# Side chains at a minibinder's interface with a flagellar associated protein

The target is a flagellar associated protein from Scenedesmaceae, possibly a single domain of it: MSCSPNKADKDPQLEESDFDRETARLTVRMLTARAAGVVLQNVAQVDDFKAAWLQEHFKQNPPIEGNDFLTNLLEANPVYATDPYTGAAYHINPAAIASAVLVTREALAAKLSKSITPNVQGANISIMRSHLERHTYVSGSNDYVKPSFRQYRNRRQPQQERLTQ

The starting design is a minibinder of 68 residues: MRRRRREKIRRRLKFLKFLKIFLREFIKEEADNPDGDPDESFIYWLKELAEEVEELFEKAVKELEEVD

The two are predicted to dock like this:
């Protein structure tokens, strides 16, 4: 067994920091993807032009990239356009959209934190069931589960397996 | 000291376990959309993310076994 040079080989604190960092990355990526989908659904209800722009932006910068997605959205150029049929002026502020994603992500993180607290272990199934029910019924999700996630998929190839559970 | 580290790893396993459940339900919801076509690319991405969570879970299990 080689002698570790002052725990450089196995510093438990260093390995634990990497573990925590990776867990946070995965959580942020998941929450960001969900939040972006919610924001896109909300925009699509009221502004087809902004929704189309956002869908195209998601193709180039997938929300599953987490914070990189938000950085790219913040750095995107504002759009000023005119609807060729109505003459209406449109203004897209990517920073405002990024703010909406951040607010939504924070709300989702708060719900997730409540779902996983150790104090409610016996109620975890009930809490998860409530999350699913709220997501299913929120604002007629059957009406909103439109192509928002479909536009999201443009960067990757489908290699789907049945869910193994 | 070993007791404290063991409990820390167990808390990480609990968190990863709930994250696995959350992703599983998220994937199921996307696959079972009654009003639209499933977004196969998005489902693929969620499954890739679930595999990353599983790998981290297995790493934590191995670390718990080494503490024992």
């Amino acid at each position: 067994m080689s002698c570790s040079p002052n725990k450089a080989d196995k510093d438990p604190q260093l390995e634990e920091s990497d573990f925590d960092r990776e867990t946070a990355r995965l959580t942020v990526r998941m929450l960001t993807a969900r939040a972006a989908g919610v924001v896109l659904q909300n925009v699509a209800q009221v502004d087809d032009f902004k929704a189309a722009w956002l869908q195209e932006h998601f193709k180039q910068n997938p929300p599953i990239e987490g914070n990189d997605f938000l950085t790219n959205l913040l750095e995107a150029n504002p759009v000023y356009a005119t609807d060729p049929y109505t003459g209406a002026a449109y203004h897209i502020n990517p920073a405002a959209i990024a703010s909406a994603v951040l607010v939504t992500r924070e709300a989702l993180a708060a719900k997730l934190s409540k779902s996983i607290t150790p104090n409610v272990q016996g109620a975890n199934i009930s809490i998860m069931r409530s999350h699913l029910e709220r997501h299913t019924y929120v604002s007629g999700s059957n009406d909103y589960v439109k192509p928002s996630f479909r536009q999201y998929r443009n960067r990757r190839q489908p290699q789907q397996e049945r869910l193994t559970q | 000291m070993r007791r404290r580290r063991r409990e820390k790893i167990r808390r990480r396993l609990k968190f990863l376990k709930f994250l696995k459940i959350f992703l599983r339900e998220f994937i199921k919801e996307e696959a079972d959309n009654p009003d639209g076509d499933p977004d196969e690319s998005f489902i693929y991405w969620l499954k890739e993310l679930a595999e990353e969570v599983e790998e981290l879970f297995e790493k934590a299990v191995k670390e718990l076994e080494e503490v024992d």

The site lies along the target's helical stretch from Glu16 to Ala44, with neighbouring helices and a loop around Pro63. The binder has two helices joined by a loop, and initially cannot be placed on the target with confidence. All structures here are modelled, so every effect on binding is a prediction and not a measurement. Each mutant is built on and compared with the baseline, the best design so far, and substitutions always refer to the binder.

## The binder's first helix

Phe15Leu + Tyr44Ile ranks worse than the starting design. Both substitutions, one in each helix, replace an aromatic ring with an aliphatic side chain. Neither design has a reliable pose, so contacts cannot explain the result or apportion it.

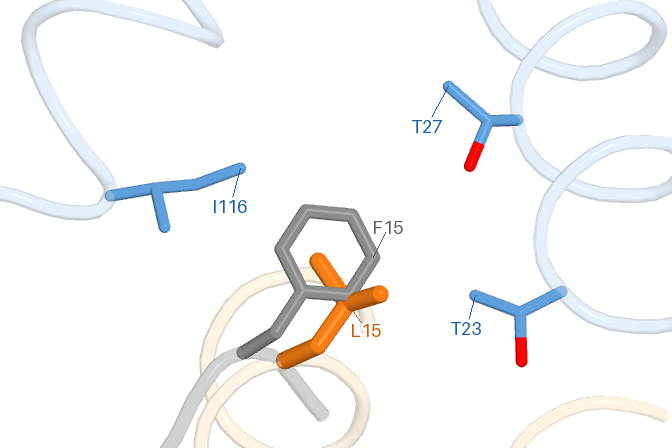
Phe15Leu near target Thr23, Thr27 and Ile116, with the old side chain gray, the new one orange and target residues blue. Dashes in these pictures mark polar contacts in a single prediction; the description keeps to bonds found in a majority of the models.

Phe15His ranks far better and becomes the baseline. The binder now has a credible pose, in which His15 rests against target Thr23 and hydrogen-bonds to target Thr27. Histidine keeps a flat ring but adds nitrogens that can pair with a hydroxyl, which probably suits these threonines better than a purely hydrophobic group.

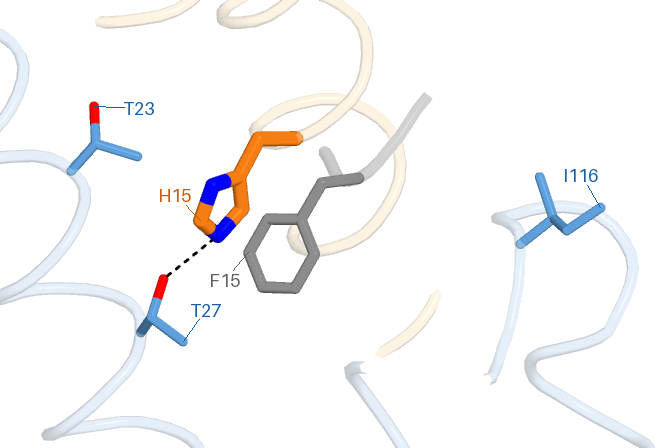
Phe15His with target Thr23, Thr27 and Ile116.

Glu25Gln ranks about the same and is not kept. Neither side chain touches the target consistently. The pose shifts and binder Glu52 gains a salt bridge to target Arg25, with no net benefit.

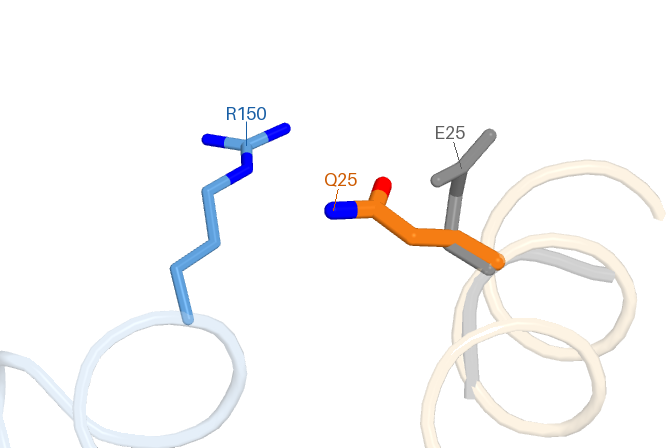
Glu25Gln with target Arg150.

With Glu29Tyr, the modelled interface deteriorates sharply. Binder Glu29 forms a salt bridge with target Arg34, and without it the pose becomes uncertain. The charge pair may help fix the helix in place.

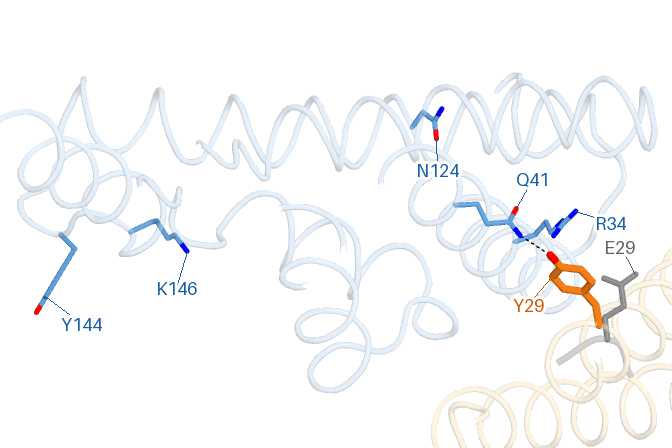
Glu29Tyr with target residues including Arg34, Gln41 and Asn124.

Arg5Ser underperforms in silico. The arginine only grazes target Glu16, and serine makes no lasting contact. The pose shifts, and distant binder Phe42 leaves target Pro63. Losing a positive charge near an acidic residue may contribute, though so faint a contact explains little.

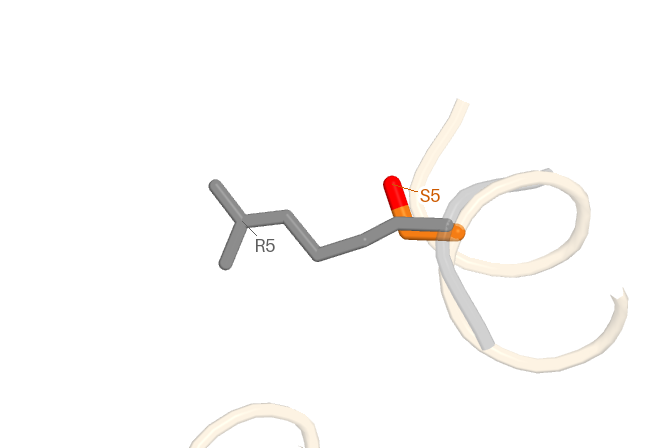
Arg5Ser, with no target residue near enough to be drawn.

Phe26Asp is expected to be a much weaker binder. The phenylalanine lies against target Ala33 and Arg34, whereas the mutant has no dependable pose. Although aspartate could in principle pair with arginine, this position seems to need a broad nonpolar surface. The baseline still carries only Phe15His.

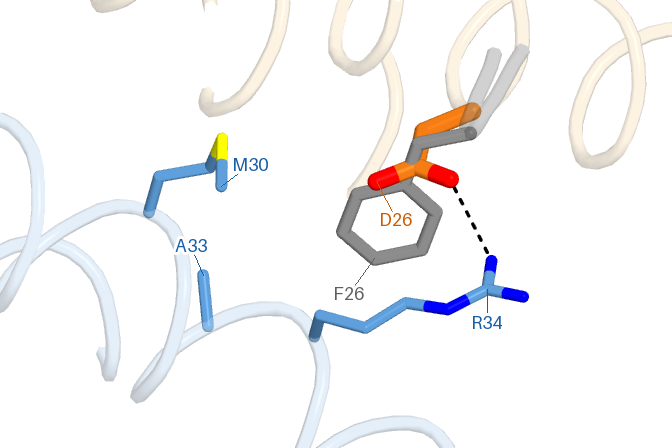
Phe26Asp with target Met30, Ala33 and Arg34.

## The second helix and the loop before it

Leu56His ranks far higher and is carried forward. Leucine packs against target Phe19, Glu22 and Thr23. Histidine keeps these contacts, reaches target Leu26, and hydrogen-bonds to Thr23 and the backbone of Phe19. As the pose adjusts, binder Leu49 gains target Ile64, while binder Glu52 leaves target Leu26. The likely lesson is that a partly polar patch rewards a side chain that can both pack and form hydrogen bonds.

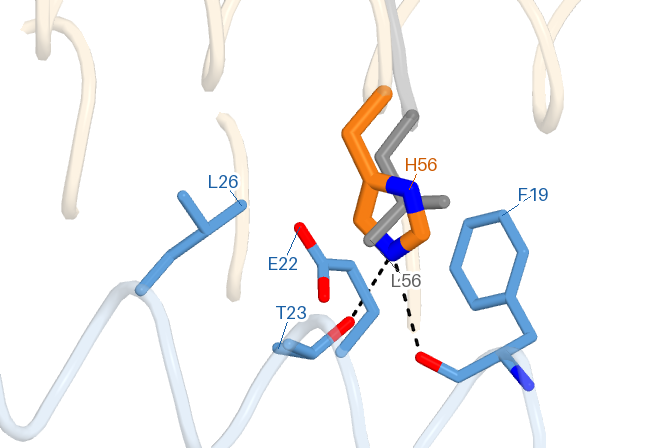
Leu56His with target Phe19, Glu22, Thr23 and Leu26.

Pro38Ile + Leu49Ile ranks far lower. In the binder's loop, Ile38 brushes target Gln41, where proline has no steady partner. Ile49 keeps leucine's contacts with target Arg29, Met30 and Ile64. The pose moves, however: binder Leu19 loses target Leu26 and binder Phe26 loses target Ala33. New contacts from binder Phe42 and a salt bridge from binder Glu30 to target Arg34 do not compensate. This mutant cannot separate the two substitutions.

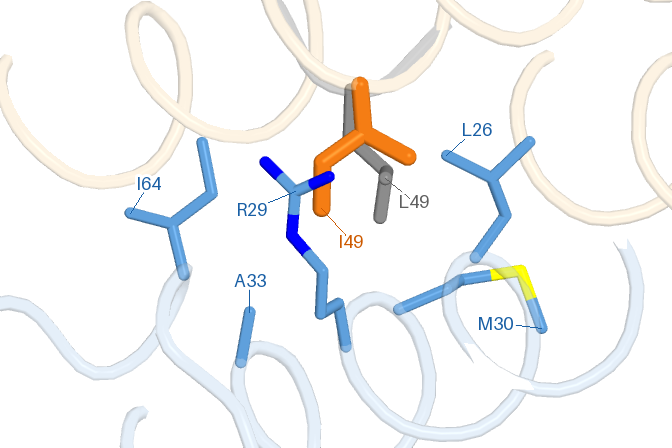
Leu49Ile with target Leu26, Arg29, Met30, Ala33 and Ile64.

Ser41Leu underperforms badly in silico. Leucine packs against target Lys59, which serine hardly reaches, but the binder shifts. Its Leu16 loses target Phe19 and its His56 loses the backbone hydrogen bond, although an unfavourable approach between binder Glu52 and target Glu22 also disappears. Extra bulk at one end plausibly disturbs more valuable contacts at the other.

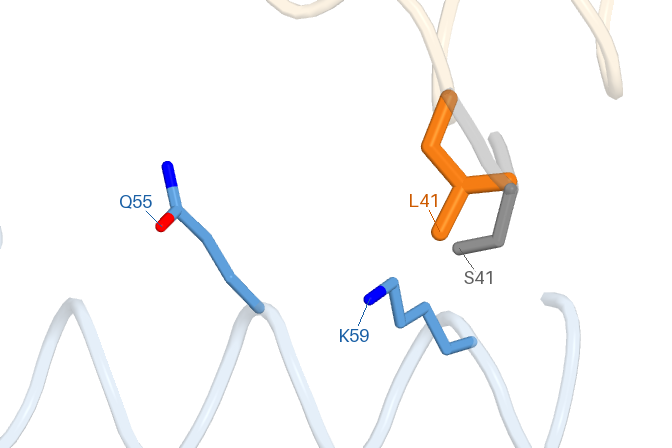
Ser41Leu with target Gln55 and Lys59.

For Phe26Trp + Leu49Ile, the modelled interface deteriorates greatly. Tryptophan retains target Ala33 and Arg34, while Ile49 keeps its partners and adds target Leu26. Binder Glu52 also reaches that leucine, but binder Leu19 again loses it. Leu49Ile is common to both mutants with this loss, so its branching near the backbone is a suspect, though it is never tested alone.

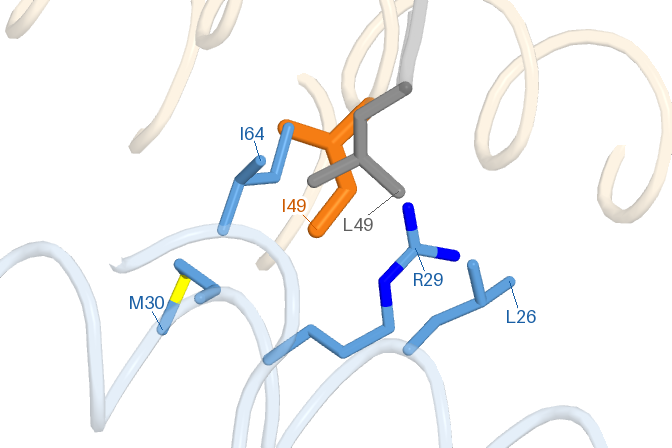
Leu49Ile with target Leu26, Arg29, Met30 and Ile64.

Ala60Val is expected to be a far weaker binder. Alanine sits against target Phe19, yet the larger valine scarcely touches it. In the shifted pose, binder Leu16 also loses Phe19, and binder His56 gives up its backbone hydrogen bond and its packing on target Thr23. A small side chain apparently lets the helix approach closely. The baseline remains Phe15His + Leu56His.

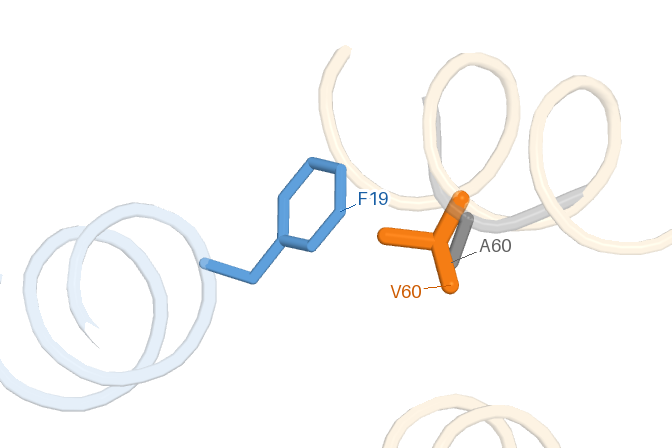
Ala60Val with target Phe19.

## Along the target helix from Phe19 to Gln41

Glu29Tyr, now made on the baseline with both histidines, ranks far worse. Tyrosine lies against target Arg34 in place of the salt bridge, and the binder adopts a different pose. The same result in two backgrounds supports a need for negative charge here.

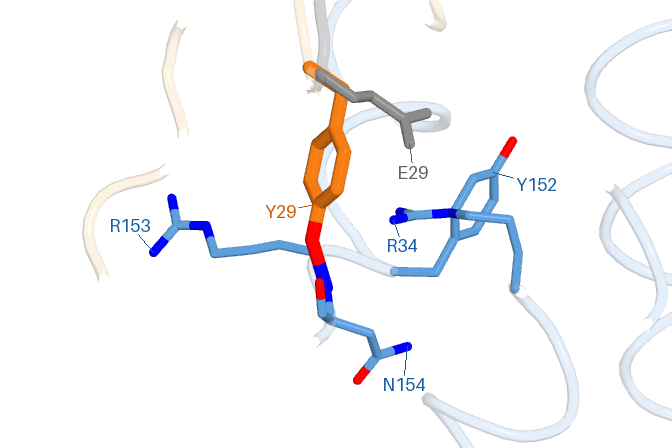
Glu29Tyr with target Arg34, Tyr152, Arg153 and Asn154.

Leu16Val + Leu19Phe ranks much lower. The shorter Val16 keeps target Phe19 but loses Thr23. The binder's new Phe19 keeps target Thr27 and Met30, while exchanging target Leu26 for Thr23. The pose shifts, binder His15 loses both threonine contacts, and binder His56 no longer packs on target Thr23. Either substitution could be responsible, but together they seem to crowd out or misalign the histidines.

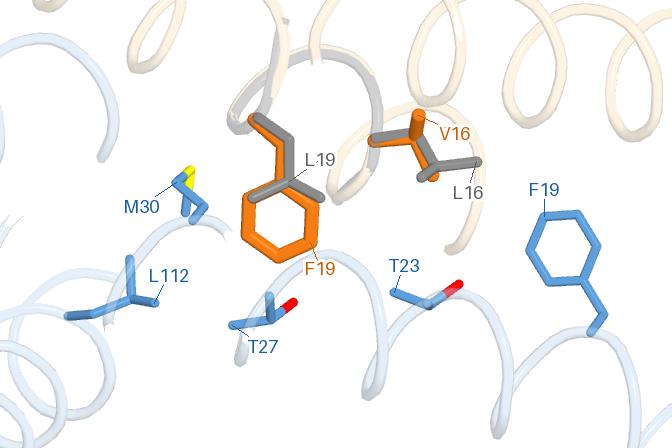
Leu16Val + Leu19Phe with target Phe19, Thr23, Thr27, Met30 and Leu112.

Glu30Tyr + Pro38Ile outperforms the baseline in silico, and both substitutions are kept. Neither original residue has a steady target contact. Now Tyr30 hydrogen-bonds to target Arg34, and Ile38 packs against target Gly37 and Gln41. With a shift in pose, more of the loop engages: binder Asp37 touches target Ala44 and makes a backbone hydrogen bond to target Gln55, while binder Asp39 forms a salt bridge with target Lys59.

The gain probably reflects this wider interface, but cannot be assigned to either substitution. It does show that Ile38 can be accommodated, adding to the suspicion about Ile49.

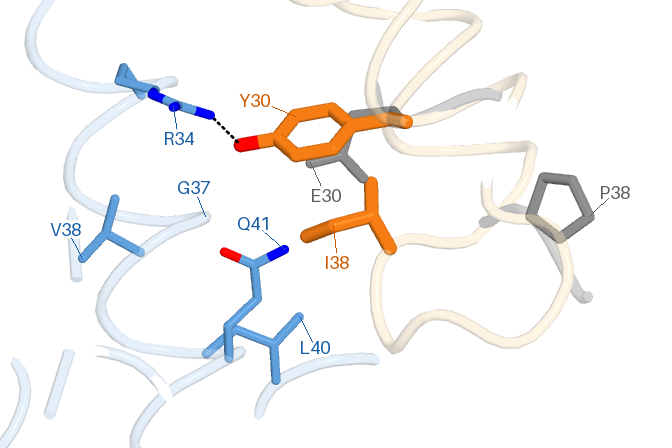
Glu30Tyr + Pro38Ile with target Arg34, Gly37, Val38, Leu40 and Gln41.

Phe26Trp on its own ranks worse than this new baseline. Both rings contact target Met30 and Arg34. Binder Leu19 gains target Met30, but binder Phe18 loses target Ile116. With aspartate also disfavoured, the position appears to prefer a nonpolar ring of phenylalanine's size.

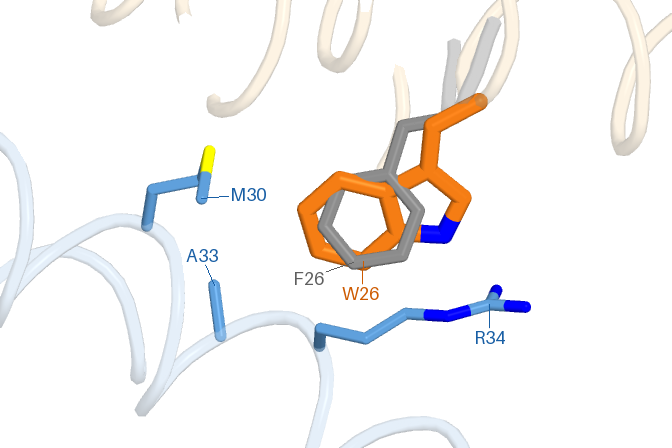
Phe26Trp with target Met30, Ala33 and Arg34.

Leu23Thr is expected to be a weaker binder. Threonine still touches target Met30, and binder Leu19 and Phe22 pick up contacts, but binder Ile38 loses target Gln41. A shorter, more polar side chain probably covers methionine less well, even when the contact survives.

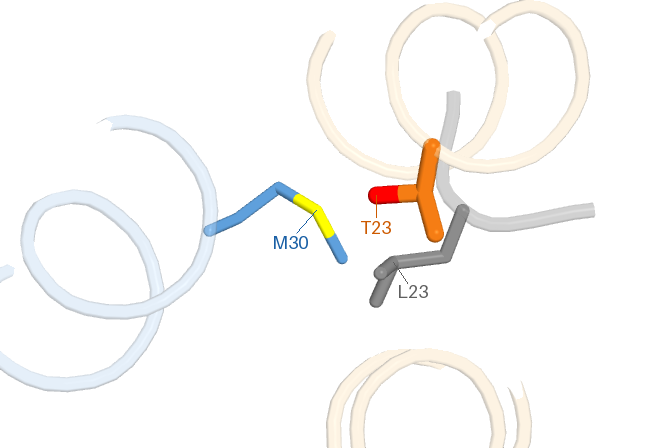
Leu23Thr with target Met30.

## The rim of the interface

With Asn33Phe, the modelled interface deteriorates. Neither residue at this loop position holds a target contact. Elsewhere, binder Phe42 and Trp45 gain packing, but binder Leu16 loses target Thr23, Phe18 loses target Ile116, and Tyr30 loses its hydrogen bond to target Arg34. The effect appears indirect, perhaps through the loop's shape.

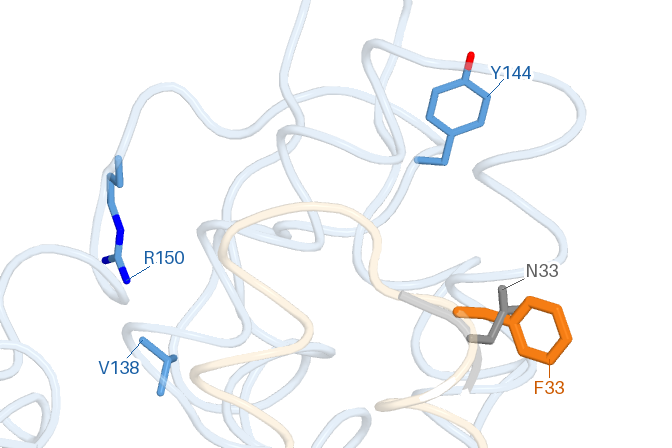
Asn33Phe with target Val138, Tyr144 and Arg150.

Lys8Arg ranks about level with the baseline and is not adopted. Both side chains form a salt bridge with target Glu16. Arginine adds packing there, while binder Phe42 loses target Gly37. Either positive residue seems adequate.

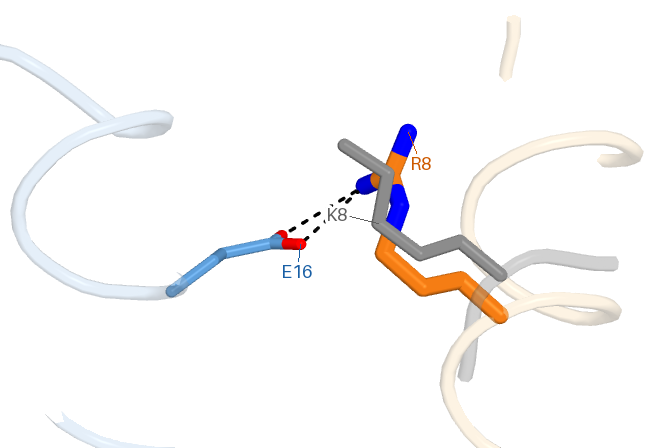
Lys8Arg with target Glu16.

## What the target favors

The best design carries Phe15His + Glu30Tyr + Pro38Ile + Leu56His, ranks far above the start, and has a confidently predicted interface: MRRRRREKIRRRLKHLKFLKIFLREFIKEYADNPDGDIDESFIYWLKELAEEVEEHFEKAVKELEEVD

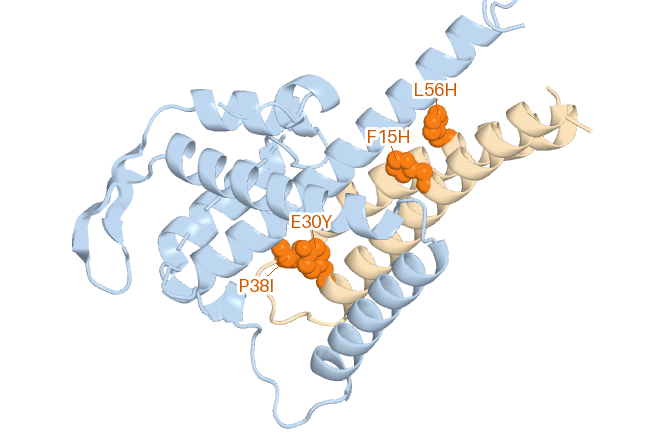
The final complex, with the target pale blue, the binder pale orange and side chains that differ from the start as orange spheres.

The predictions most clearly favor histidines at binder positions 15 and 56, where they combine packing with hydrogen bonds to target Thr27, Thr23 and the Phe19 backbone. Around them, binder Leu16, Leu19, Leu23, Phe26 and Leu49 cover the nonpolar surface running through target Phe19, Leu26 and Met30, with a small Ala60 against Phe19. Binder Phe18, Phe22, Phe42 and Trp45 extend the packing, although no mutant tests them.

At the margins, the models favor complementary charges: a positive residue at binder position 8 for target Glu16, and glutamate at 29 for target Arg34. Binder Tyr30 and Ile38 are favored as a pair, extending the interface toward target Gln41 and bringing the loop to Gln55 and Lys59.

The predictions argue against extra bulk at binder positions 26, 33, 41 and 60, small polar residues at 23 and 26, and removing the charges at 5 and 29. Isoleucine at 49 and the Val16 and Phe19 pair also warrant caution. An added local contact is a poor trade when the modelled pose shifts away from the histidines' hydrogen bonds or the packing around them.